The target is a glutaredoxin domain-containing protein from Alteribacter, possibly one domain of it: MSSHQSPGMDVNGIPEQTLIVLPGCHKCAHAMRHLYKQGISFTAVTVFEEPHLLKQVPLDFRIEGMPLFYSNETYYPYKDIIQM

Our starting design is a 93-residue minibinder: SPEVLRRYKRQFDEKIDRAPDGELRNLIAFKVSIQQLEDDGDDETLARALRRGARALAEIRALSSDPALVALAGGMFRLVIAENPRVRRLLRQ

A model of the two together, with the target as the first chain:
């Protein structure tokens, strides 16, 4: 019996180069400036716009807090973003 | 204590994983409020986080059937406020 998963509406997947942020977050602002200066494309999504996104994030990354950058099938917390 | 709050945050995130869909938005609002209360944001952001966190906690207390979640959220809110002098200052207003 084959899976009925659809890549276009993969609710278990986060789009490539998604930066999950929250309002008034200094680390989030710094991460965005850094990615911009490195020429790395991203789409910023506040956690309130897409609450189910956070539930898809593995726990070990979730407890690091925002920002979280999804790229290359993994998550980068703040300390890793600013080293990109 | 920062270590106690960190442990509570992990336990809270575990509760999010098992949360019914109808509770998810409120639990995330609480989680975000805790992070904003820990961050070195401006007074406006802290005040909004305080109001959002209190509202979310009240909803957890009113609607949750999980006494461990209720106790955990209450403890987290109390700890983050106790550990931030700027938040305590805002509460006096």
């Amino acid at each position: 019996m084959s899976s009925h998963q659809s890549p276009g509406m993969d609710v278990n997947g986060i789009p490539e180069q998604t930066l999950i942020v929250l309002p008034g977050c200094h680390k989030c602002a710094h991460a965005m400036r850094h990615l911009y200066k490195q020429g790395i494309s991203f789409t910023a999504v506040t956690v309130f716009e897409e609450p189910h996104l956070l539930k898809q994030v593995p726990l070990d990354f979730r407890i690091e807090g925002m920002p979280l950058f999804y790229s290359n099938e993994t998550y980068y917390p703040y300390k890793d973003i600013i080293q990109m | 204590s920062p270590e106690v709050l960190r442990r509570y945050k992990r336990q809270f995130d575990e509760k999010i994983d098992r949360a019914p869909d109808g509770e998810l938005r409120n639990l995330i609002a609480f989680k975000v409020s805790i992070q904003q209360l820990e961050d070195d944001g401006d007074d406006e952001t802290l005040a909004r986080a305080l109001r959002r966190g209190a509202r979310a906690l009240a909803e957890i207390r009113a609607l949750s059937s999980d006494p461990a979640l209720v106790a955990l959220a209450g403890g987290m809110f109390r700890l983050v406020i106790a550990e931030n002098p700027r938040v305590r200052r805002l509460l006096r207003q």

Look first at the site. The target offers hydrophobic side chains at L22, V47, F48, P51, L54, L59 and I63, charged ones including K27, D60, R62 and E64, and a loop through P23, G24 and C25. The binder's first helix lies against the stretch around R62, while its second runs from P51 across to L22.

Every structure and outcome here is a prediction, with no binding measurements behind it. Each variant carries swaps in the binder and is compared with the reference, our best design so far.

## Positions 13 and 32

We begin with D13→L and V32→G, a pair predicted to be damaging. L13 keeps the aspartate's backbone hydrogen bond to the target's R62 but cannot form its salt bridge. G32 gives up valine's contact with the target's V47 and F48 and only grazes L22. Either loss could matter.

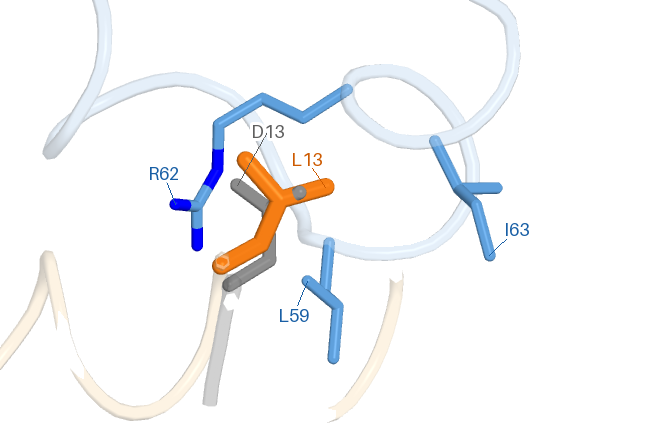
D13→L beside the target's L59, R62 and I63, with the old side chain gray, the new one orange and target residues blue. Each close-up shows one of several predicted models, with close polar atoms joined by dashes; the text follows the consensus of the predictions, so the two can differ.

## Proline at 24

L24→P is also predicted to be damaging. The leucine rests against the target's H52 and K55, whereas the variant cannot be placed reliably. Proline probably both reduces that contact and strains the second helix.

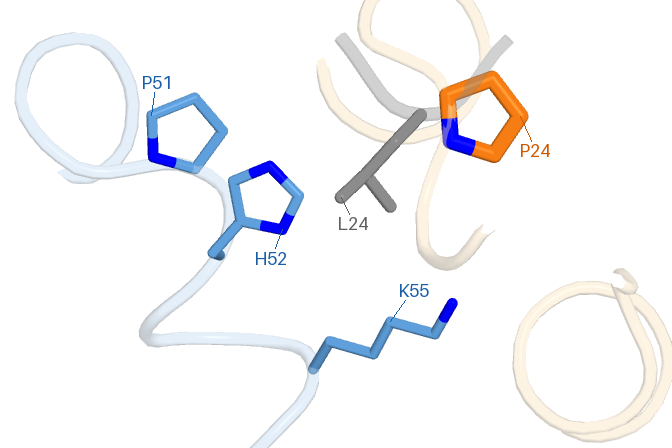
L24→P near the target's P51, H52 and K55, with the variant laid onto the earlier pose.

## Positions 28 and 52

The prediction for I28→Y with R52→F is damaging. The binder's I28 sat among the target's V47, P51 and L54, and its R52 leaned on F48. With two new rings, the pose becomes uncertain. Crowding is plausible, though we cannot say which ring is responsible.

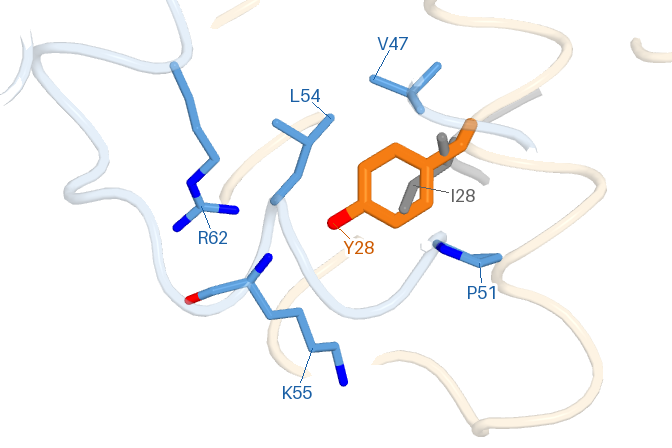
I28→Y with the target's V47, P51, L54, K55 and R62.

## Leucine at 31

On its own, K31→L is predicted to be severely damaging. The lysine lies along the target's L54 and hydrogen-bonds to the backbone of R62. Leucine has no donor on its side chain, which may be why no dependable pose emerges.

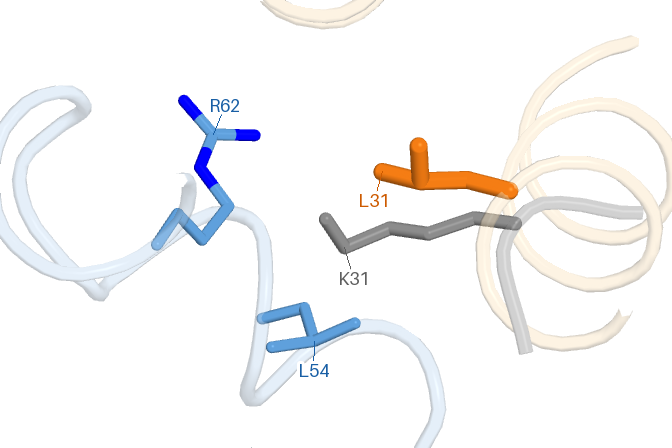
K31→L beside the target's L54 and R62.

## Positions 25 and 32

Together, R25→Q and V32→I are predicted to be highly damaging. R25 only brushed the target's F48 and P51, while V32 nestled against L22, V47 and F48. Isoleucine may be too large there, but an uncertain pose and a second swap leave that open.

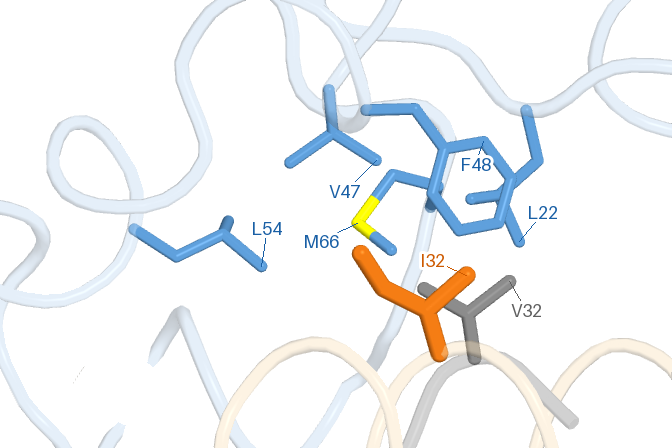
V32→I among the target's L22, V47, F48, L54 and M66.

## Alanine at 13

D13→A is predicted to be damaging, and the binder's placement becomes doubtful. Alanine removes the charge that paired with the target's R62, along with some of the reach toward L59 and I63. As with leucine, losing the charge may contribute.

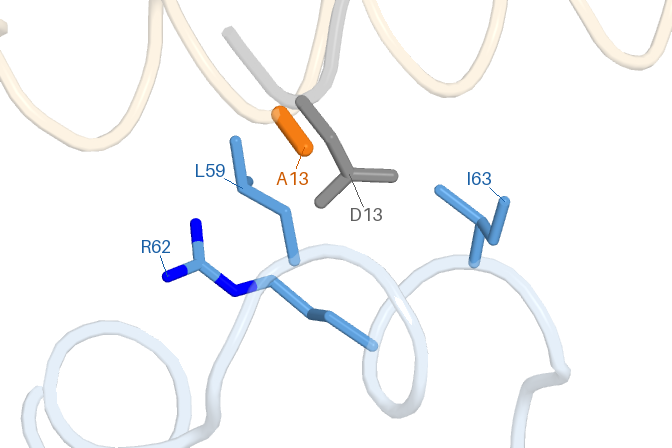
D13→A near the target's L59, R62 and I63.

## Asparagine at 41

Out in a binder loop, G41→N is predicted to be advantageous. Glycine hardly reached the target's H26, but asparagine hydrogen-bonds to its backbone, and the binder's D39 gains a salt bridge with K27. These polar links may secure the edge of the interface. This variant becomes the reference.

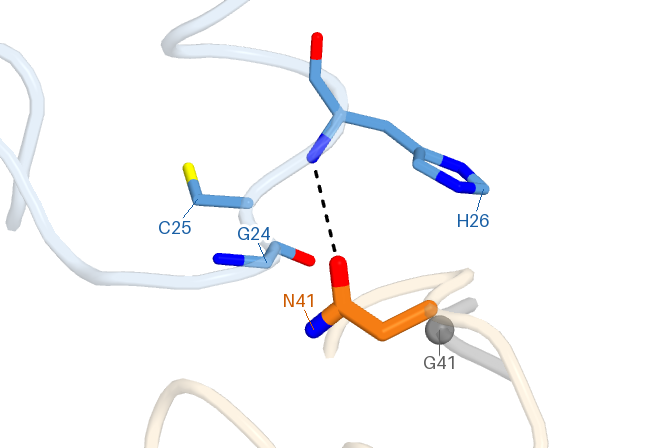
G41→N beside the target's G24, C25 and H26.

## Positions 31 and 40

Combining K31→H with D40→S is predicted to be very damaging. Histidine still touches the target's L54 but loses the bond to R62's backbone. S40 bonds to the backbone of G24 where D40 had bonded to H26, and the new links from D39 and N41 disappear. Both regions suffer, although the first loss echoes K31→L.

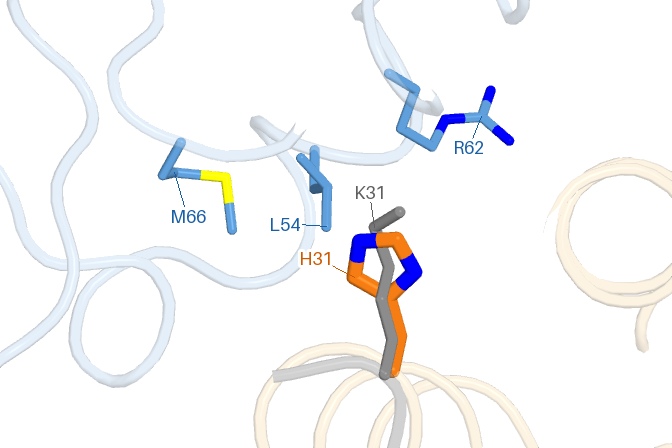
K31→H with the target's L54, R62 and M66.

## Leucine at 6

R6→L is predicted to be tolerated, with no clear change. A salt bridge to the target's E64 gives way to a glancing contact with I63, suggesting that this bridge contributes little. We keep the reference.

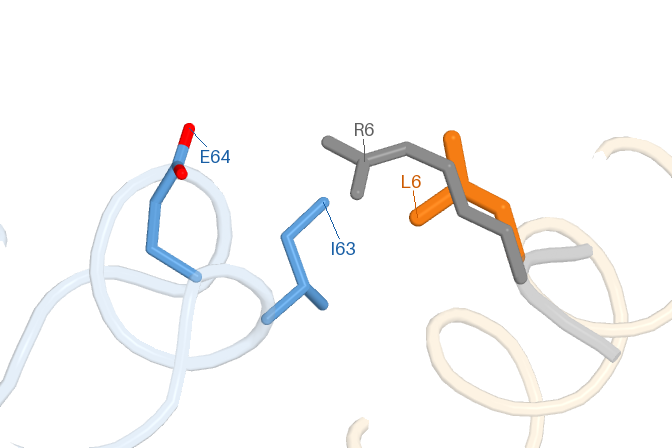
R6→L near the target's I63 and E64.

## Alanine at 28

For I28→A, the prediction is damaging. Isoleucine spans the target's P51 and L54, while alanine reaches only L54. The binder's A19 and D21 pick up polar contacts with K55, but these apparently cannot replace the hydrophobic coverage.

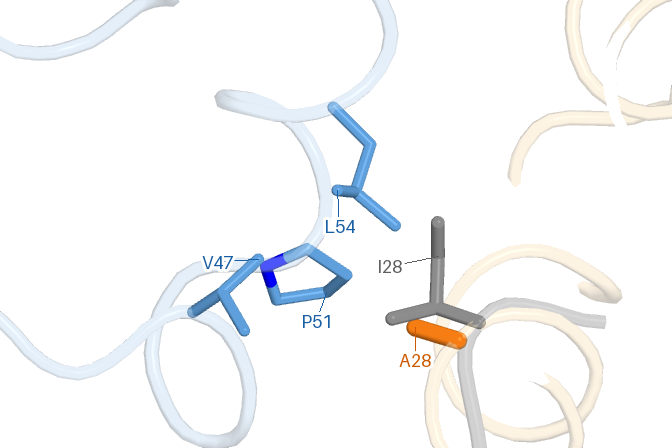
I28→A with the target's V47, P51 and L54.

## Tyrosine at 32

V32→Y is predicted to be damaging. The ring keeps valine's contacts with the target's L22 and F48 and adds V47, L54 and M66, so lost coverage is no explanation. The binder's K31 stops resting against R62, however, hinting that the bulk disturbs its neighbour.

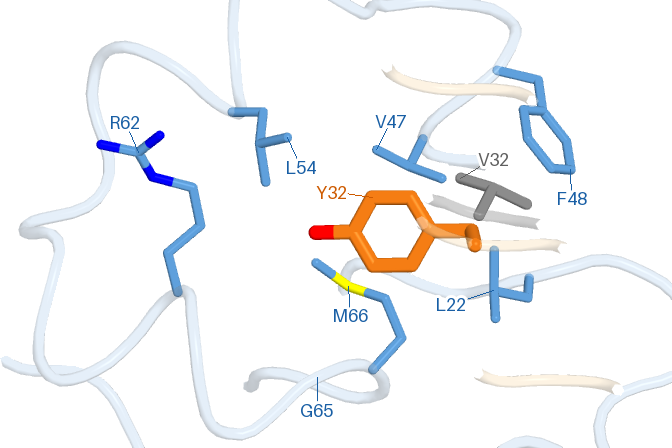
V32→Y among the target's L22, V47, F48, L54, R62, G65 and M66.

## Positions 32 and 36

Next come V32→G and Q36→F, together predicted to be advantageous. Glutamine's hydrogen bond to the backbone of the target's P23 is replaced by a ring lying against L22, G24 and C25. G32 makes little contact, but the binder's I28 now reaches V47 and F48, as though the helix has settled differently. The gain comes despite D13 losing its salt bridge, so that bridge is not always needed. Neither swap can take the credit alone, and both enter the reference.

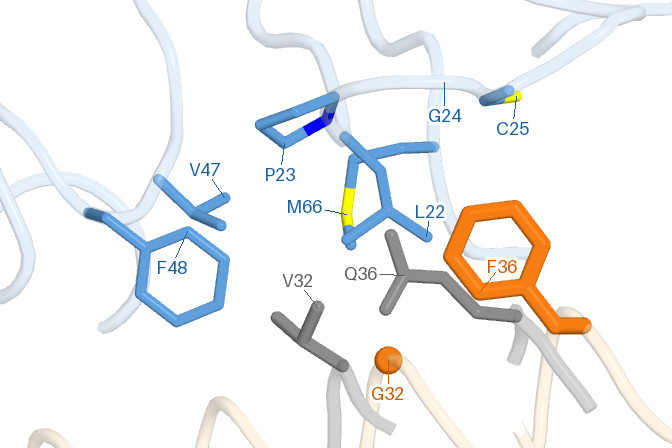
Q36→F and V32→G with the target's L22, P23, G24, C25, V47, F48 and M66.

## Positions 25 and 36

R25→A with F36→Y is predicted to be tolerated. Alanine loses arginine's hydrogen bond to the backbone of the target's F48 and most of its contact with P51. Tyrosine stays against L22 and C25, reaches F48 and bonds to P23's backbone. Gains and losses may cancel, and the reference stands.

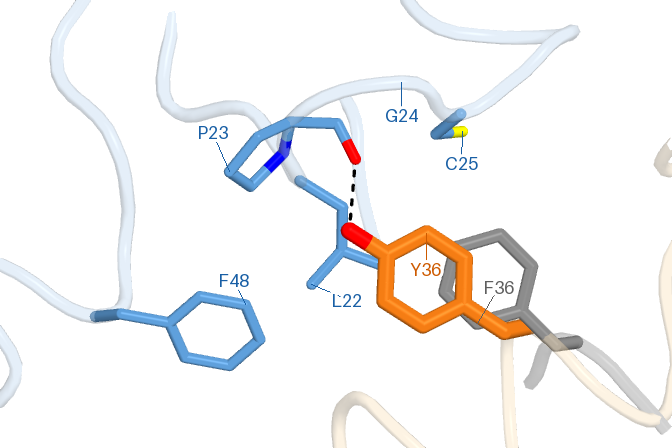
F36→Y beside the target's L22, P23, G24, C25 and F48.

## Positions 17 and 25

Two conservative swaps, D17→E and R25→K, are predicted to be strongly damaging. E17 retains the salt bridge with the target's R62. K25 loses the bond to F48's backbone and the contact with P51, while the binder's A29 leaves F48 and Q35 leaves G65. Alanine at 25 had similar losses in a tolerated pair, so the contacts do not fully explain this drop.

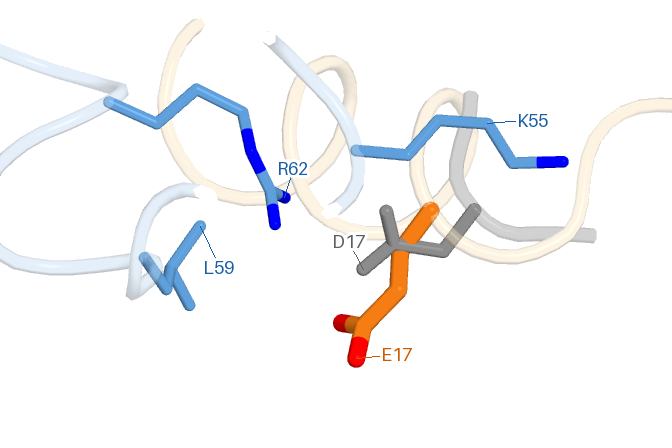
D17→E near the target's K55, L59 and R62.

## Positions 14 and 36

The pair E14→Y and F36→N is predicted to be tolerated. Y14 merely skims the target's L59, where glutamate had rested. N36 keeps L22 and trades the ring's other contacts for a bond to P23's backbone, while the binder's D13 regains its salt bridge. A ring at 36 therefore seems optional, at least in this combination. The reference is unchanged.

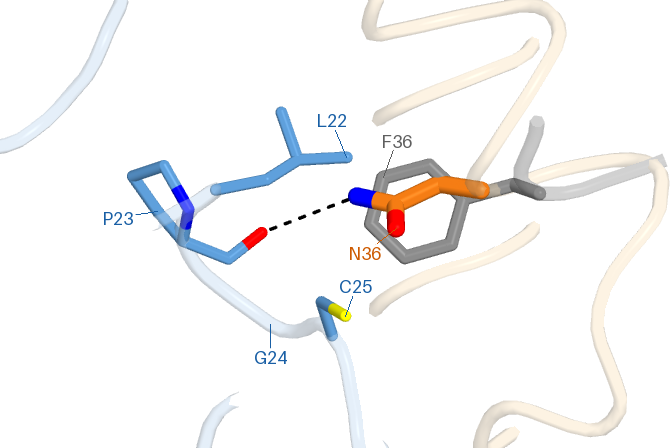
F36→N with the target's L22, P23, G24 and C25.

## Leucine at 25

R25→L is predicted to be advantageous. Arginine touched the target's P51 and hydrogen-bonded to the backbone of F48, whereas leucine lies against both residues. A hydrophobic side chain of this size seems to suit the patch better than the polar bond did. We carry L25 into the reference.

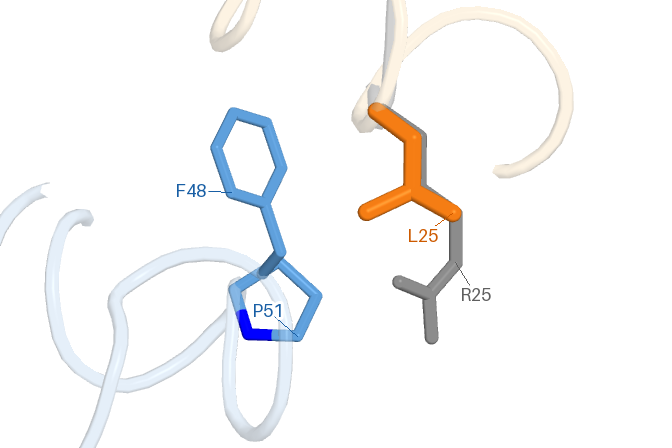
R25→L beside the target's F48 and P51.

## Lysine at 10

With R10→K, the prediction is a tolerated swap. Lysine preserves the salt bridge with the target's D60 and the contact with I63, and also touches L59. Either long, positive side chain appears to serve, so R10 stays.

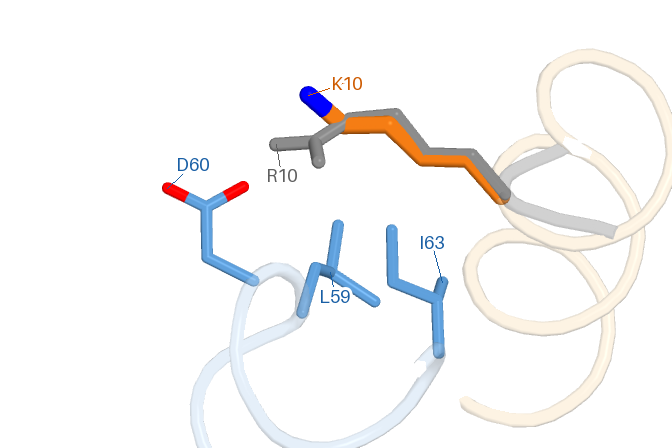
R10→K with the target's L59, D60 and I63.

## Positions 24 and 29

L24→A with A29→I is predicted to be severely damaging. Leucine covered the target's P51, H52 and K55, while alanine scarcely reaches K55. I29 touches F48 just as alanine did, but the binder's L25 loses P51. Uncovering the P51 region probably costs something, and the larger residue at 29 may add to it.

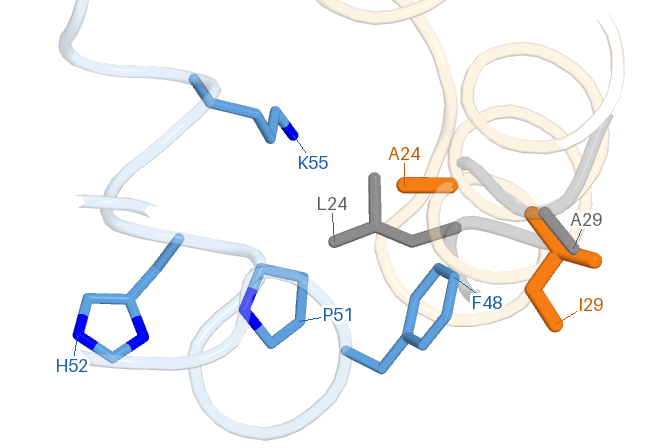
L24→A and A29→I with the target's F48, P51, H52 and K55.

## Positions 45 and 48

T45→V and R48→E are predicted to be tolerated, with essentially no effect. Both sit on the binder's third helix, and neither holds a lasting contact with the target before or after, which probably explains the result. We adopt neither.

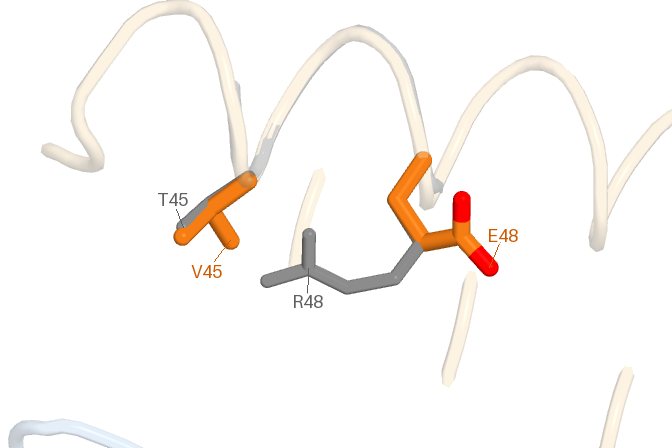
T45→V and R48→E, with no target residue close enough to be drawn.

## What this target wants

The best design carries R25→L, V32→G, Q36→F and G41→N. It has a confidently modelled interface and is predicted to be far better than the start: SPEVLRRYKRQFDEKIDRAPDGELLNLIAFKGSIQFLEDDNDDETLARALRRGARALAEIRALSSDPALVALAGGMFRLVIAENPRVRRLLRQ

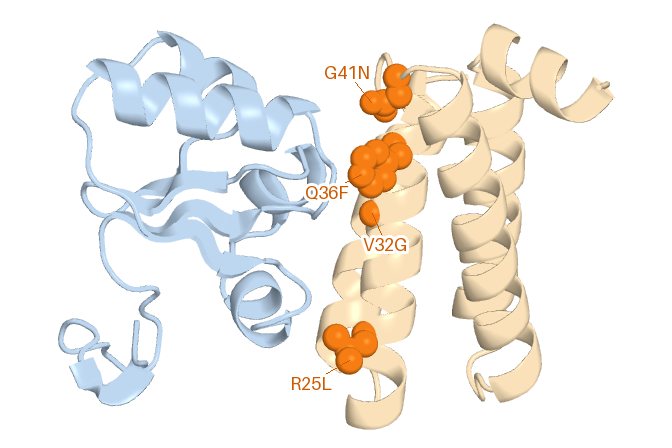
The whole final complex, with the target pale blue, the binder pale orange and side chains that differ from the start as orange spheres.

The predictions favor medium-sized hydrophobic side chains at binder positions 24, 25 and 28, covering the target's surface around F48, P51 and L54. They favor keeping 29 and 32 small, although the evidence at 29 comes from a double swap and glycine at 32 helps only in company with F36. That ring lies against the target's L22 and the adjoining loop, where tyrosine or asparagine can also serve in the pairs tried.

Among the binder's polar residues, K31 has the strongest case, with its bond to the backbone of the target's R62. Q35 bonds to M66's backbone, though it was never varied. The predictions also favor aspartates at 13 and 17 facing R62, a positive side chain at 10 facing D60, and asparagine at 41, whose own hydrogen bond does not persist in the final model while the bridge from D39 to K27 does.

What they disfavor is replacing K31, putting proline at 24, trimming 13 or 28 to alanine, and adding bulk at 32, even when that bulk touches more of the target.